The target is a bacterial glycosyl transferase family 28 C-terminal domain-containing protein.

Target sequence: MIFMTVGTQLTFDRMVQTVDGWCESRKTNAVFGQISDPGPKGYRPAYFEWRDFIAPDEFNRRYEEADLIIAHAGMGSIISALTMAKPIVIMPRKAVLGEHRNDHQLATAEKFADRSGVYVAWNETELPGLLDRLIENPPSANGEAASAFADPQLIGTVRDFIFSDRKAG

Starting nanobody, numbered sequentially along its chain: QLQLVESGGGLVQPGGSLRLSCEASGSVFMILIMAWYRQAPGKQRELVAWIILRGVTNYADSVKGRFTISRDNAKNTVYLQMNSLRPEDTAIYYCAALQLSGGPLESHWGKGTPVTVSS

In silico complex, binder last:
Amino acid sequence: MIFMTVGTQLTFDRMVQTVDGWCESRKTNAVFGQISDPGPKGYRPAYFEWRDFIAPDEFNRRYEEADLIIAHAGMGSIISALTMAKPIVIMPRKAVLGEHRNDHQLATAEKFADRSGVYVAWNETELPGLLDRLIENPPSANGEAASAFADPQLIGTVRDFIFSDRKAG
Amino acid sequence: QLQLVESGGGLVQPGGSLRLSCEASGSVFMILIMAWYRQAPGKQRELVAWIILRGVTNYADSVKGRFTISRDNAKNTVYLQMNSLRPEDTAIYYCAALQLSGGPLESHWGKGTPVTVSS
Repeated sequence: MIFMTVGTQLTFDRMVQTVDGWCESRKTNAVFGQISDPGPKGYRPAYFEWRDFIAPDEFNRRYEEADLIIAHAGMGSIISALTMAKPIVIMPRKAVLGEHRNDHQLATAEKFADRSGVYVAWNETELPGLLDRLIENPPSANGEAASAFADPQLIGTVRDFIFSDRKAG
Repeated sequence: QLQLVESGGGLVQPGGSLRLSCEASGSVFMILIMAWYRQAPGKQRELVAWIILRGVTNYADSVKGRFTISRDNAKNTVYLQMNSLRPEDTAIYYCAALQLSGGPLESHWGKGTPVTVSS
């Protein structure tokens, strides 16, 4: 079971299209995607089941049941995967492509790129090969969560996330 | 909405013990991390300990070996057992939680419980 999320604020057609093509080429039905509202001109997957938005209890259940997460490079998705010992593939949005106001997701992906359990596709052309490798060699879930939360740099990052909006005050 | 209520603070002599509790109520789903922070007068708020849903813990160096964080997921409650208390442990102790809320993580804070360690 693979759960994909792009968050609830913005679409991410570049990632969604790539995963759809990967599902077609693999002949797999293992993916469920929460892709935000694509609108009249947005991309709608043909080869995996999807929703625009899902209720919090369903989102949390699908997240918990998944063996692999595919997500935008949002801090919430990454921390959730690490605390639940879920391997996560992230792809950052790029401001130059109009996908985000700034390159905050690139910076986030850079912070987590060397973490056990976090796998970065820096662009859409890397994503299918990364997914193939992870399906063929699934990462261990249990040891990675404990190791990740012993890391002083990750501890500092989570602390800063908890306080980030309060400091901006 | 998720609410956090701390209890168990008070006045204690150096070398004494206290047990803090923090109960989450309201929308108590998928609380991924629960933590204790403290703030002494005139100082910045600092992390004391945290525990994730799967039970992995972390402690500030100043409290290792003296404080123990634990979690009862069935009761949505986190505890902080504080032993061998010192005057420098005097602070307001705050409970914090990170909750998965259908995608975004949300932070929540209690109002705090005061701990005074003095002879």

All structures and effects described here are computed predictions, and none rests on a binding measurement.

## Variant 1: I33→V

The mutation I33→V in the binder's CDR1 leaves predicted affinity about the same, and the starting design remains the reference. Isoleucine rests against target T83, whereas the shorter valine only grazes T83 and I162. Loosening this contact appears to cost little.

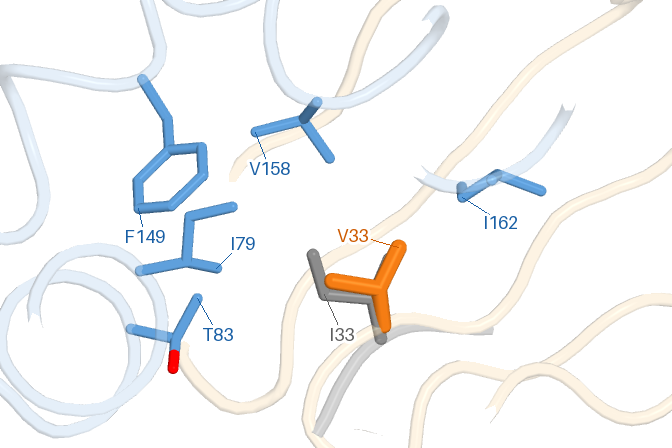
The I33→V site, with the old side chain in gray, the new one in orange and target I79, T83, F149, V158 and I162 in blue. Here and below, any dashes link polar atoms that lie close in one sampled model; the discussion ignores those that don't recur across predictions.

## Variant 2: F29→Y

F29→Y, also in CDR1, is expected to enhance affinity and is carried forward. Phenylalanine lies against P56 and N60 on a target helix, while tyrosine keeps only P56. The added hydroxyl may suit a partly exposed site, but the contacts do not explain the gain.

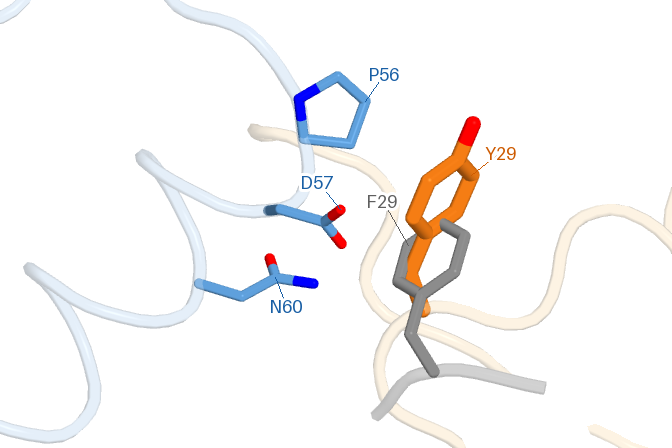
F29→Y beside target P56, D57 and N60.

## Variant 3: R54→T

With R54→T in CDR2, the binder is level with the reference by the score, so arginine stays. Its long side chain reaches target M84 and A85, whereas threonine merely brushes T83. Binder I33 and I52 gain contact with target T83, which may offset the loss.

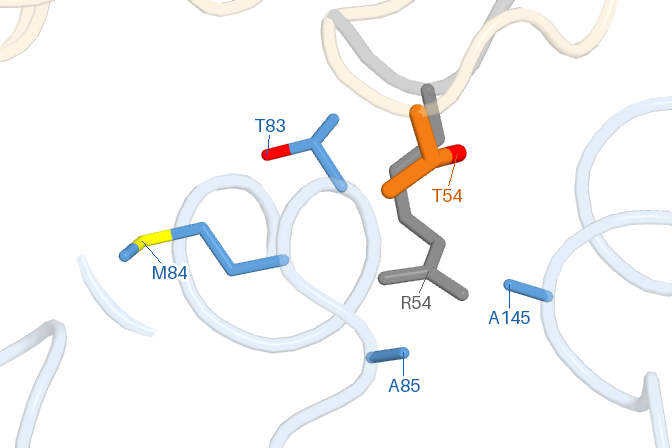
R54→T with target T83, M84, A85 and A145.

## Variant 4: M30→Y

The CDR1 variant M30→Y is predicted to bind worse and is set aside. Tyrosine retains methionine's contacts with target N60, E64 and M84 and adds a hydrogen bond to E64, but binder Y29 loses target P56. The rigid ring may disturb the loop by more than the new bond repays.

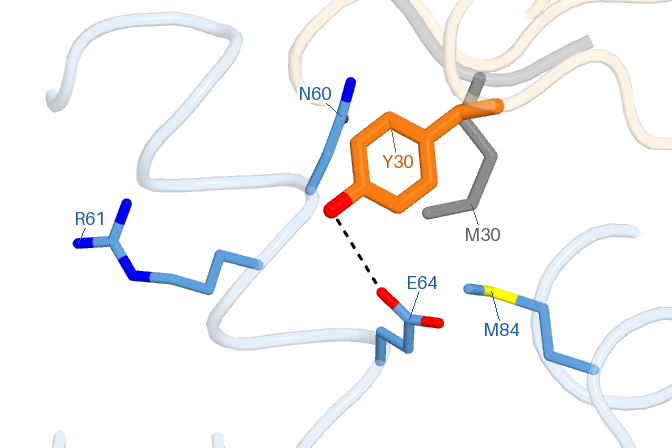
M30→Y among target N60, R61, E64 and M84.

## Variant 5: L105→W

L105→W in CDR3 is expected to reduce affinity, and leucine is retained. Leucine sits against target G76, I79 and F161. Tryptophan gives up I79, while binder Y37 and L98 lose target R159 and F161, respectively. The indole is probably too bulky for this hydrophobic patch.

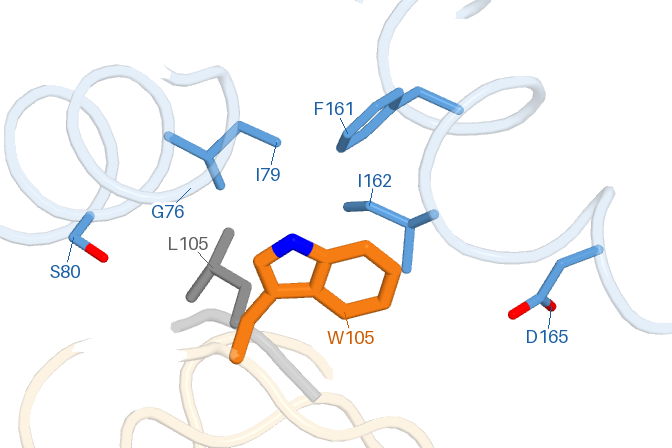
L105→W near target G76, I79, F161 and I162.

## Variant 6: L53→I/R54→K

The CDR2 pair L53→I/R54→K is superior by the score and gives the new reference. Residue 53 skims target T83 before and after, and lysine keeps arginine's contact with target M84 but not A85. Binder I33 and I52 settle onto target T83, yet they do so without benefit in variant 3. The cause is therefore unclear, and neither mutation can take the credit alone.

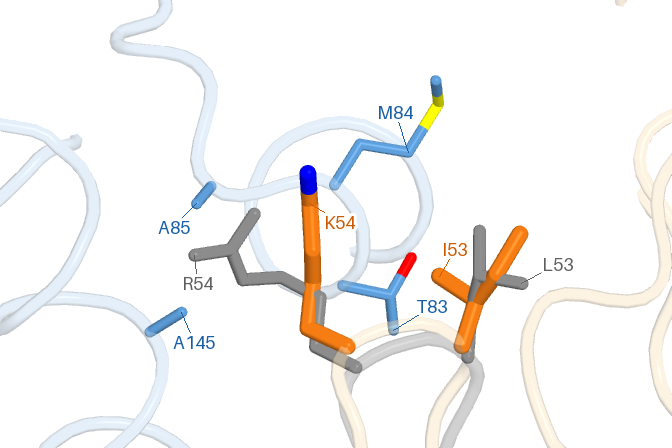
L53→I/R54→K with target T83, M84, A85 and A145.

## Variant 7: L32→N/G103→D

Combining mutations in CDR1 and CDR3, L32→N/G103→D is predicted to bind worse and is not kept. L32 covers target S80 and M84, whereas asparagine leaves M84 and hydrogen-bonds to S80 and T83. G103 hardly meets target F59, while aspartate hydrogen-bonds to target H72. Binder L100 also loses its packing and backbone hydrogen bond with target N60. The new polar bonds seem not to cover these losses, though either mutation could be responsible.

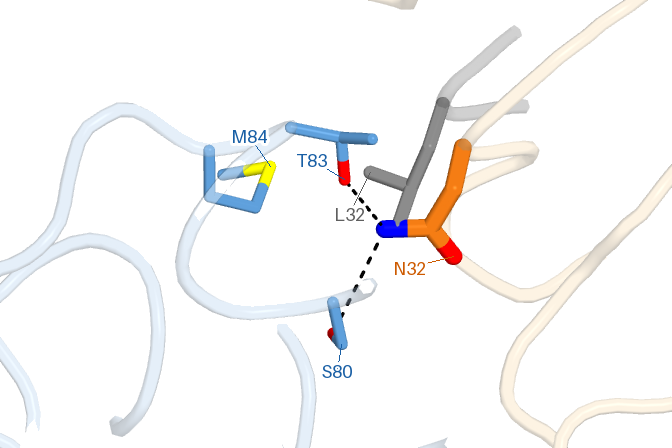
L32→N facing target S80, T83 and M84.

## Variant 8: M30→Y/N58→Q

M30→Y/N58→Q is inferior by the score, so the reference stands. Tyrosine keeps target N60 and M84 but here loses E64, and residue 58 in CDR2 contacts target I155 in either form. Since M30→Y is unfavorable alone, it is the likelier cause.

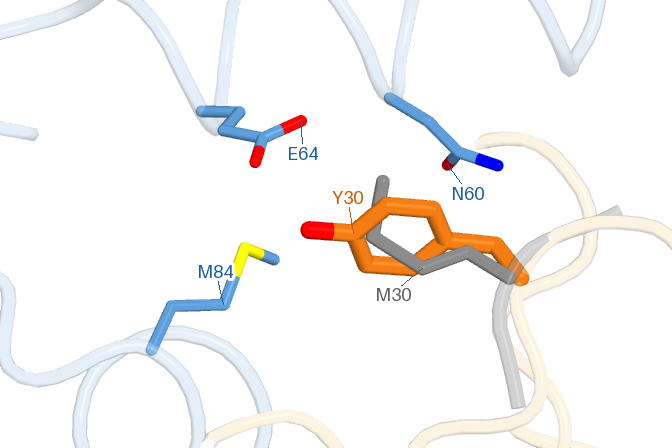
M30→Y with target N60, E64 and M84.

## Variant 9: M30→R

M30→R is expected to reduce affinity and is dropped. Arginine stays against target N60 and forms a salt bridge with E64, but lacks methionine's contact with M84. A new hydrogen bond from binder S107 to the backbone of target I162 does not rescue it. Together with the tyrosine variants, this suggests that position 30 favors a flexible, nonpolar side chain.

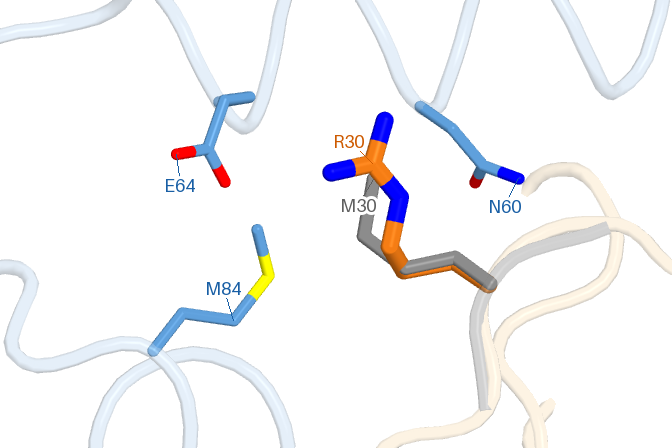
M30→R beside target N60, E64 and M84.

## Variant 10: Y29→Q/I33→N

The CDR1 pair Y29→Q/I33→N is predicted to bind far worse, leaving the reference in place. Tyrosine's contact with target P56 and isoleucine's with T83 give way to glancing approaches to D57 and V158. Binder M30 also loses target E64, and binder L100 loses its hold on target N60. Replacing ring and aliphatic surfaces with amides plausibly loosens both CDR1 and CDR3, although their shares cannot be separated.

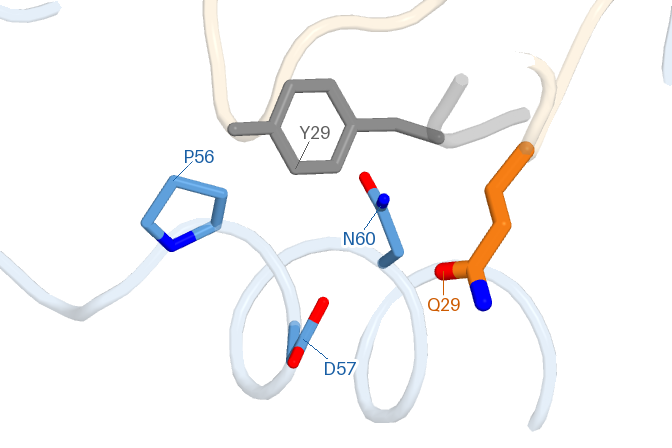
Y29→Q near target P56, D57 and N60.

## Variant 11: N58→Q/L105→I

N58→Q/L105→I makes little difference to predicted affinity and is not adopted. Glutamine keeps target I155 and adds a hydrogen bond to the backbone of F149. Isoleucine preserves leucine's contacts with target G76, I79 and F161. Unless the effects cancel, position 105 seems to accept another aliphatic residue of the same size.

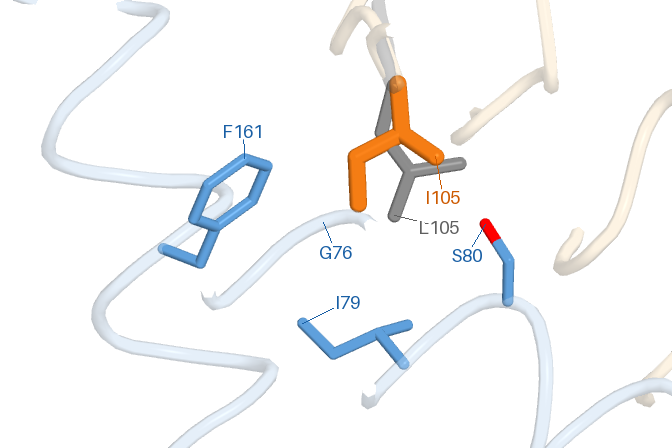
L105→I among target G76, I79, S80 and F161.

## Variant 12: G103→L

G103→L is predicted to bind about as well as the reference, which is unchanged. Where glycine scarcely reaches target F59, leucine lies against both F59 and G76. Binder M30 loses target N60, however, so the added hydrophobic contact may simply replace one elsewhere.

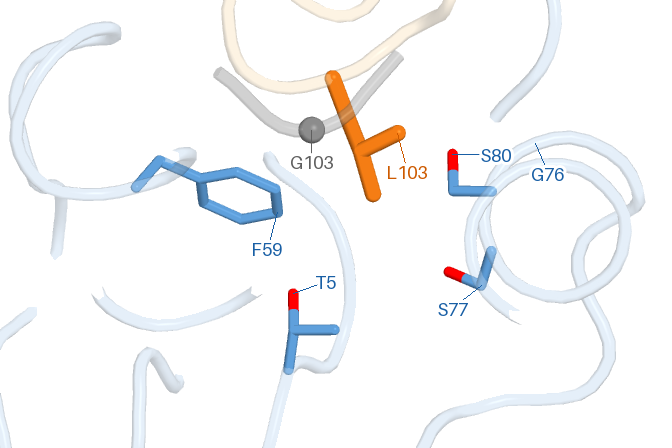
G103→L with target T5, F59, G76, S77 and S80.

## Variant 13: W50→V

W50→V in CDR2 is roughly neutral by the score, and tryptophan stays. The indole spans target I155 and V158, while valine reaches only I155. A smaller hydrophobic side chain apparently suffices against this part of the helix.

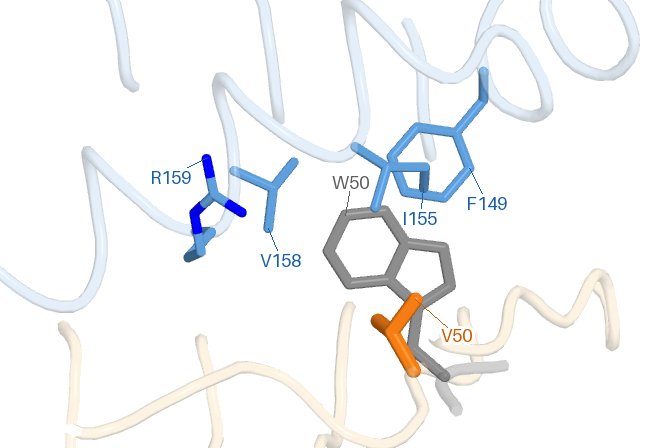
W50→V facing target F149, I155, V158 and R159.

## Variant 14: L98→T/S101→T

The CDR3 pair L98→T/S101→T is expected to enhance affinity greatly, and both mutations enter the reference. L98 contacts target F161 and I162, whereas the smaller threonine contacts I162 and F163. S101 only skirts target P56 and N60, but threonine, with its extra methyl group, rests on P56.

Elsewhere, binder I33, I53 and L105 gain target F163, M84 and I162, respectively. This suggests a closer fit across all three loops, particularly around the helix bearing F163, but neither mutation is tested alone.

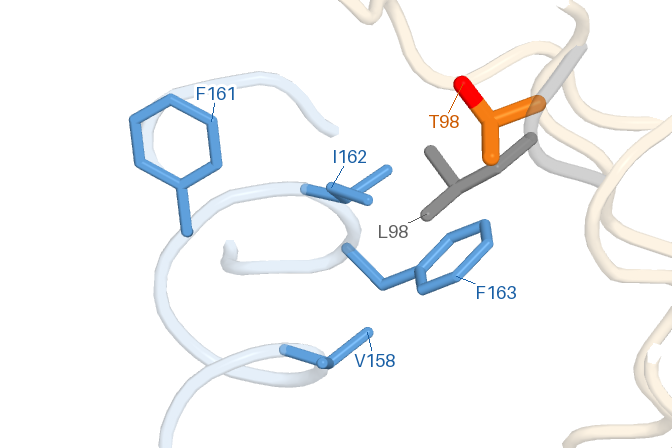
L98→T beside target V158, F161, I162 and F163.

## Variant 15: I53→N/T101→H

I53→N/T101→H is far inferior by the score and is discarded. Asparagine loses isoleucine's contact with target M84 and only grazes T83, while histidine, like threonine, meets target P56. Binder L100 loses target F59, and binder L105 and S107 lose target I162. These losses appear to outweigh new contacts, including a backbone hydrogen bond from binder G102 to target N60. Either mutation may drive the decline.

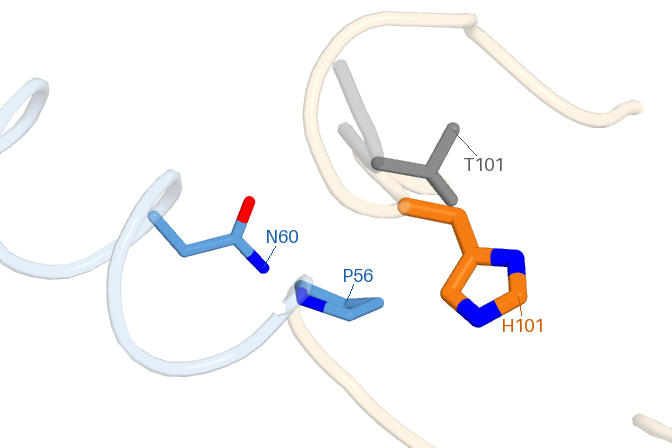
T101→H with target P56 and N60.

## Variant 16: L105→Q

With L105→Q, the nanobody is predicted to bind worse, so leucine remains. Leucine now contacts target G76, I79 and I162, and glutamine exchanges them all for F161. A polar amide probably suits this nonpolar surface poorly. Both unfavorable replacements here, tryptophan and glutamine, lose I79, which the tolerated isoleucine keeps.

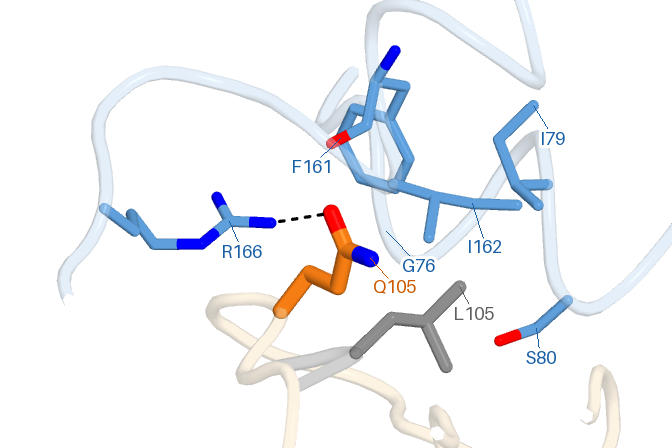
L105→Q near target G76, I79, F161 and I162.

## Variant 17: T101→I/G103→M

T101→I/G103→M is expected to reduce affinity and is not carried forward. Residue 101 still rests on target P56, residue 103 remains at the fringe of target T8, and binder R45 gains a hydrogen bond to the backbone of target R166. The larger side chains add no packing, but the contacts do not account for the decline.

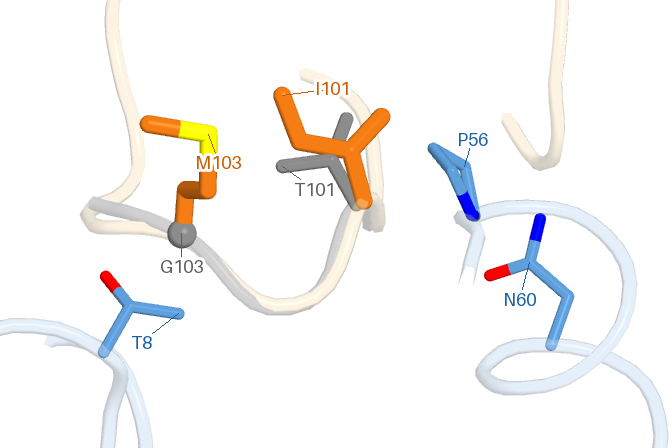
T101→I/G103→M with target T8, P56 and N60.

## Variant 18: G102→Y

G102→Y in CDR3 is inferior by the score, and glycine is kept. Glycine makes only marginal contact with target T8 and F59. Tyrosine reaches target G7, T8, Q34, I54 and F59 and hydrogen-bonds to the I54 backbone, but binder T101 loses target P56. Fitting the ring may distort a loop that benefits from glycine's flexibility.

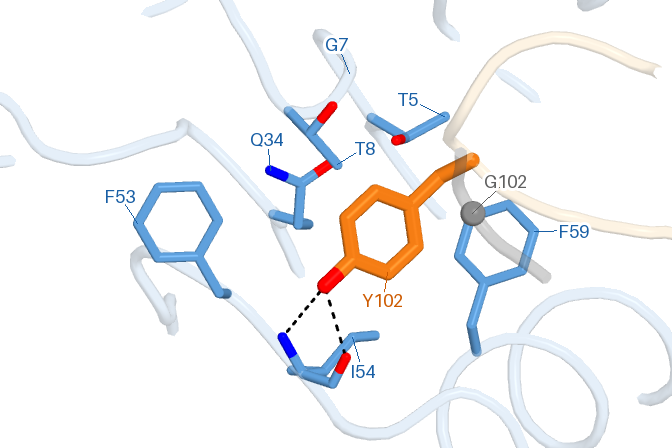
G102→Y among target G7, T8, Q34, I54 and F59.

## Preferences of the target

The best design overall is variant 14, which carries F29→Y/L53→I/R54→K/L98→T/S101→T. It is predicted to bind far better than the starting nanobody, and its interface is modelled with confidence.

Final sequence: QLQLVESGGGLVQPGGSLRLSCEASGSVYMILIMAWYRQAPGKQRELVAWIIIKGVTNYADSVKGRFTISRDNAKNTVYLQMNSLRPEDTAIYYCAATQLTGGPLESHWGKGTPVTVSS

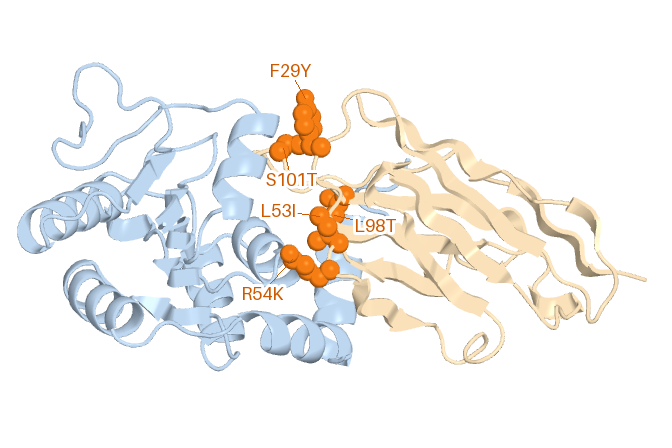
The whole final complex, with the target in pale blue, the binder in pale orange and side chains that differ from the start as orange spheres.

The predictions favor closely fitted, largely nonpolar contact with the target's helices. Binder Y29, M30, L100 and T101 cover the target stretch from P56 to E64, with backbone hydrogen bonds from M30 and L100 to N60. Binder L32, I33, I52, I53 and K54 surround target T83 and M84, and L105 bridges target I79 and I162. Binder T98 and S107 meet target I162 and F163, with framework Y37 and W109 also against F163.

The favored side chains are tyrosine at 29, flexible methionine at 30, glycine at 102 and a medium aliphatic residue at 105. On the evidence of paired mutations, the predictions also favor aliphatic residues at 32, 33 and 53 and threonines at 98 and 101. Positions 50 and 54 tolerate smaller residues. The changes to avoid are amides at nonpolar contacts, arginine at 30 and large rings at 30, 102 or 105. An added hydrogen bond or salt bridge is not expected to help when it displaces existing packing.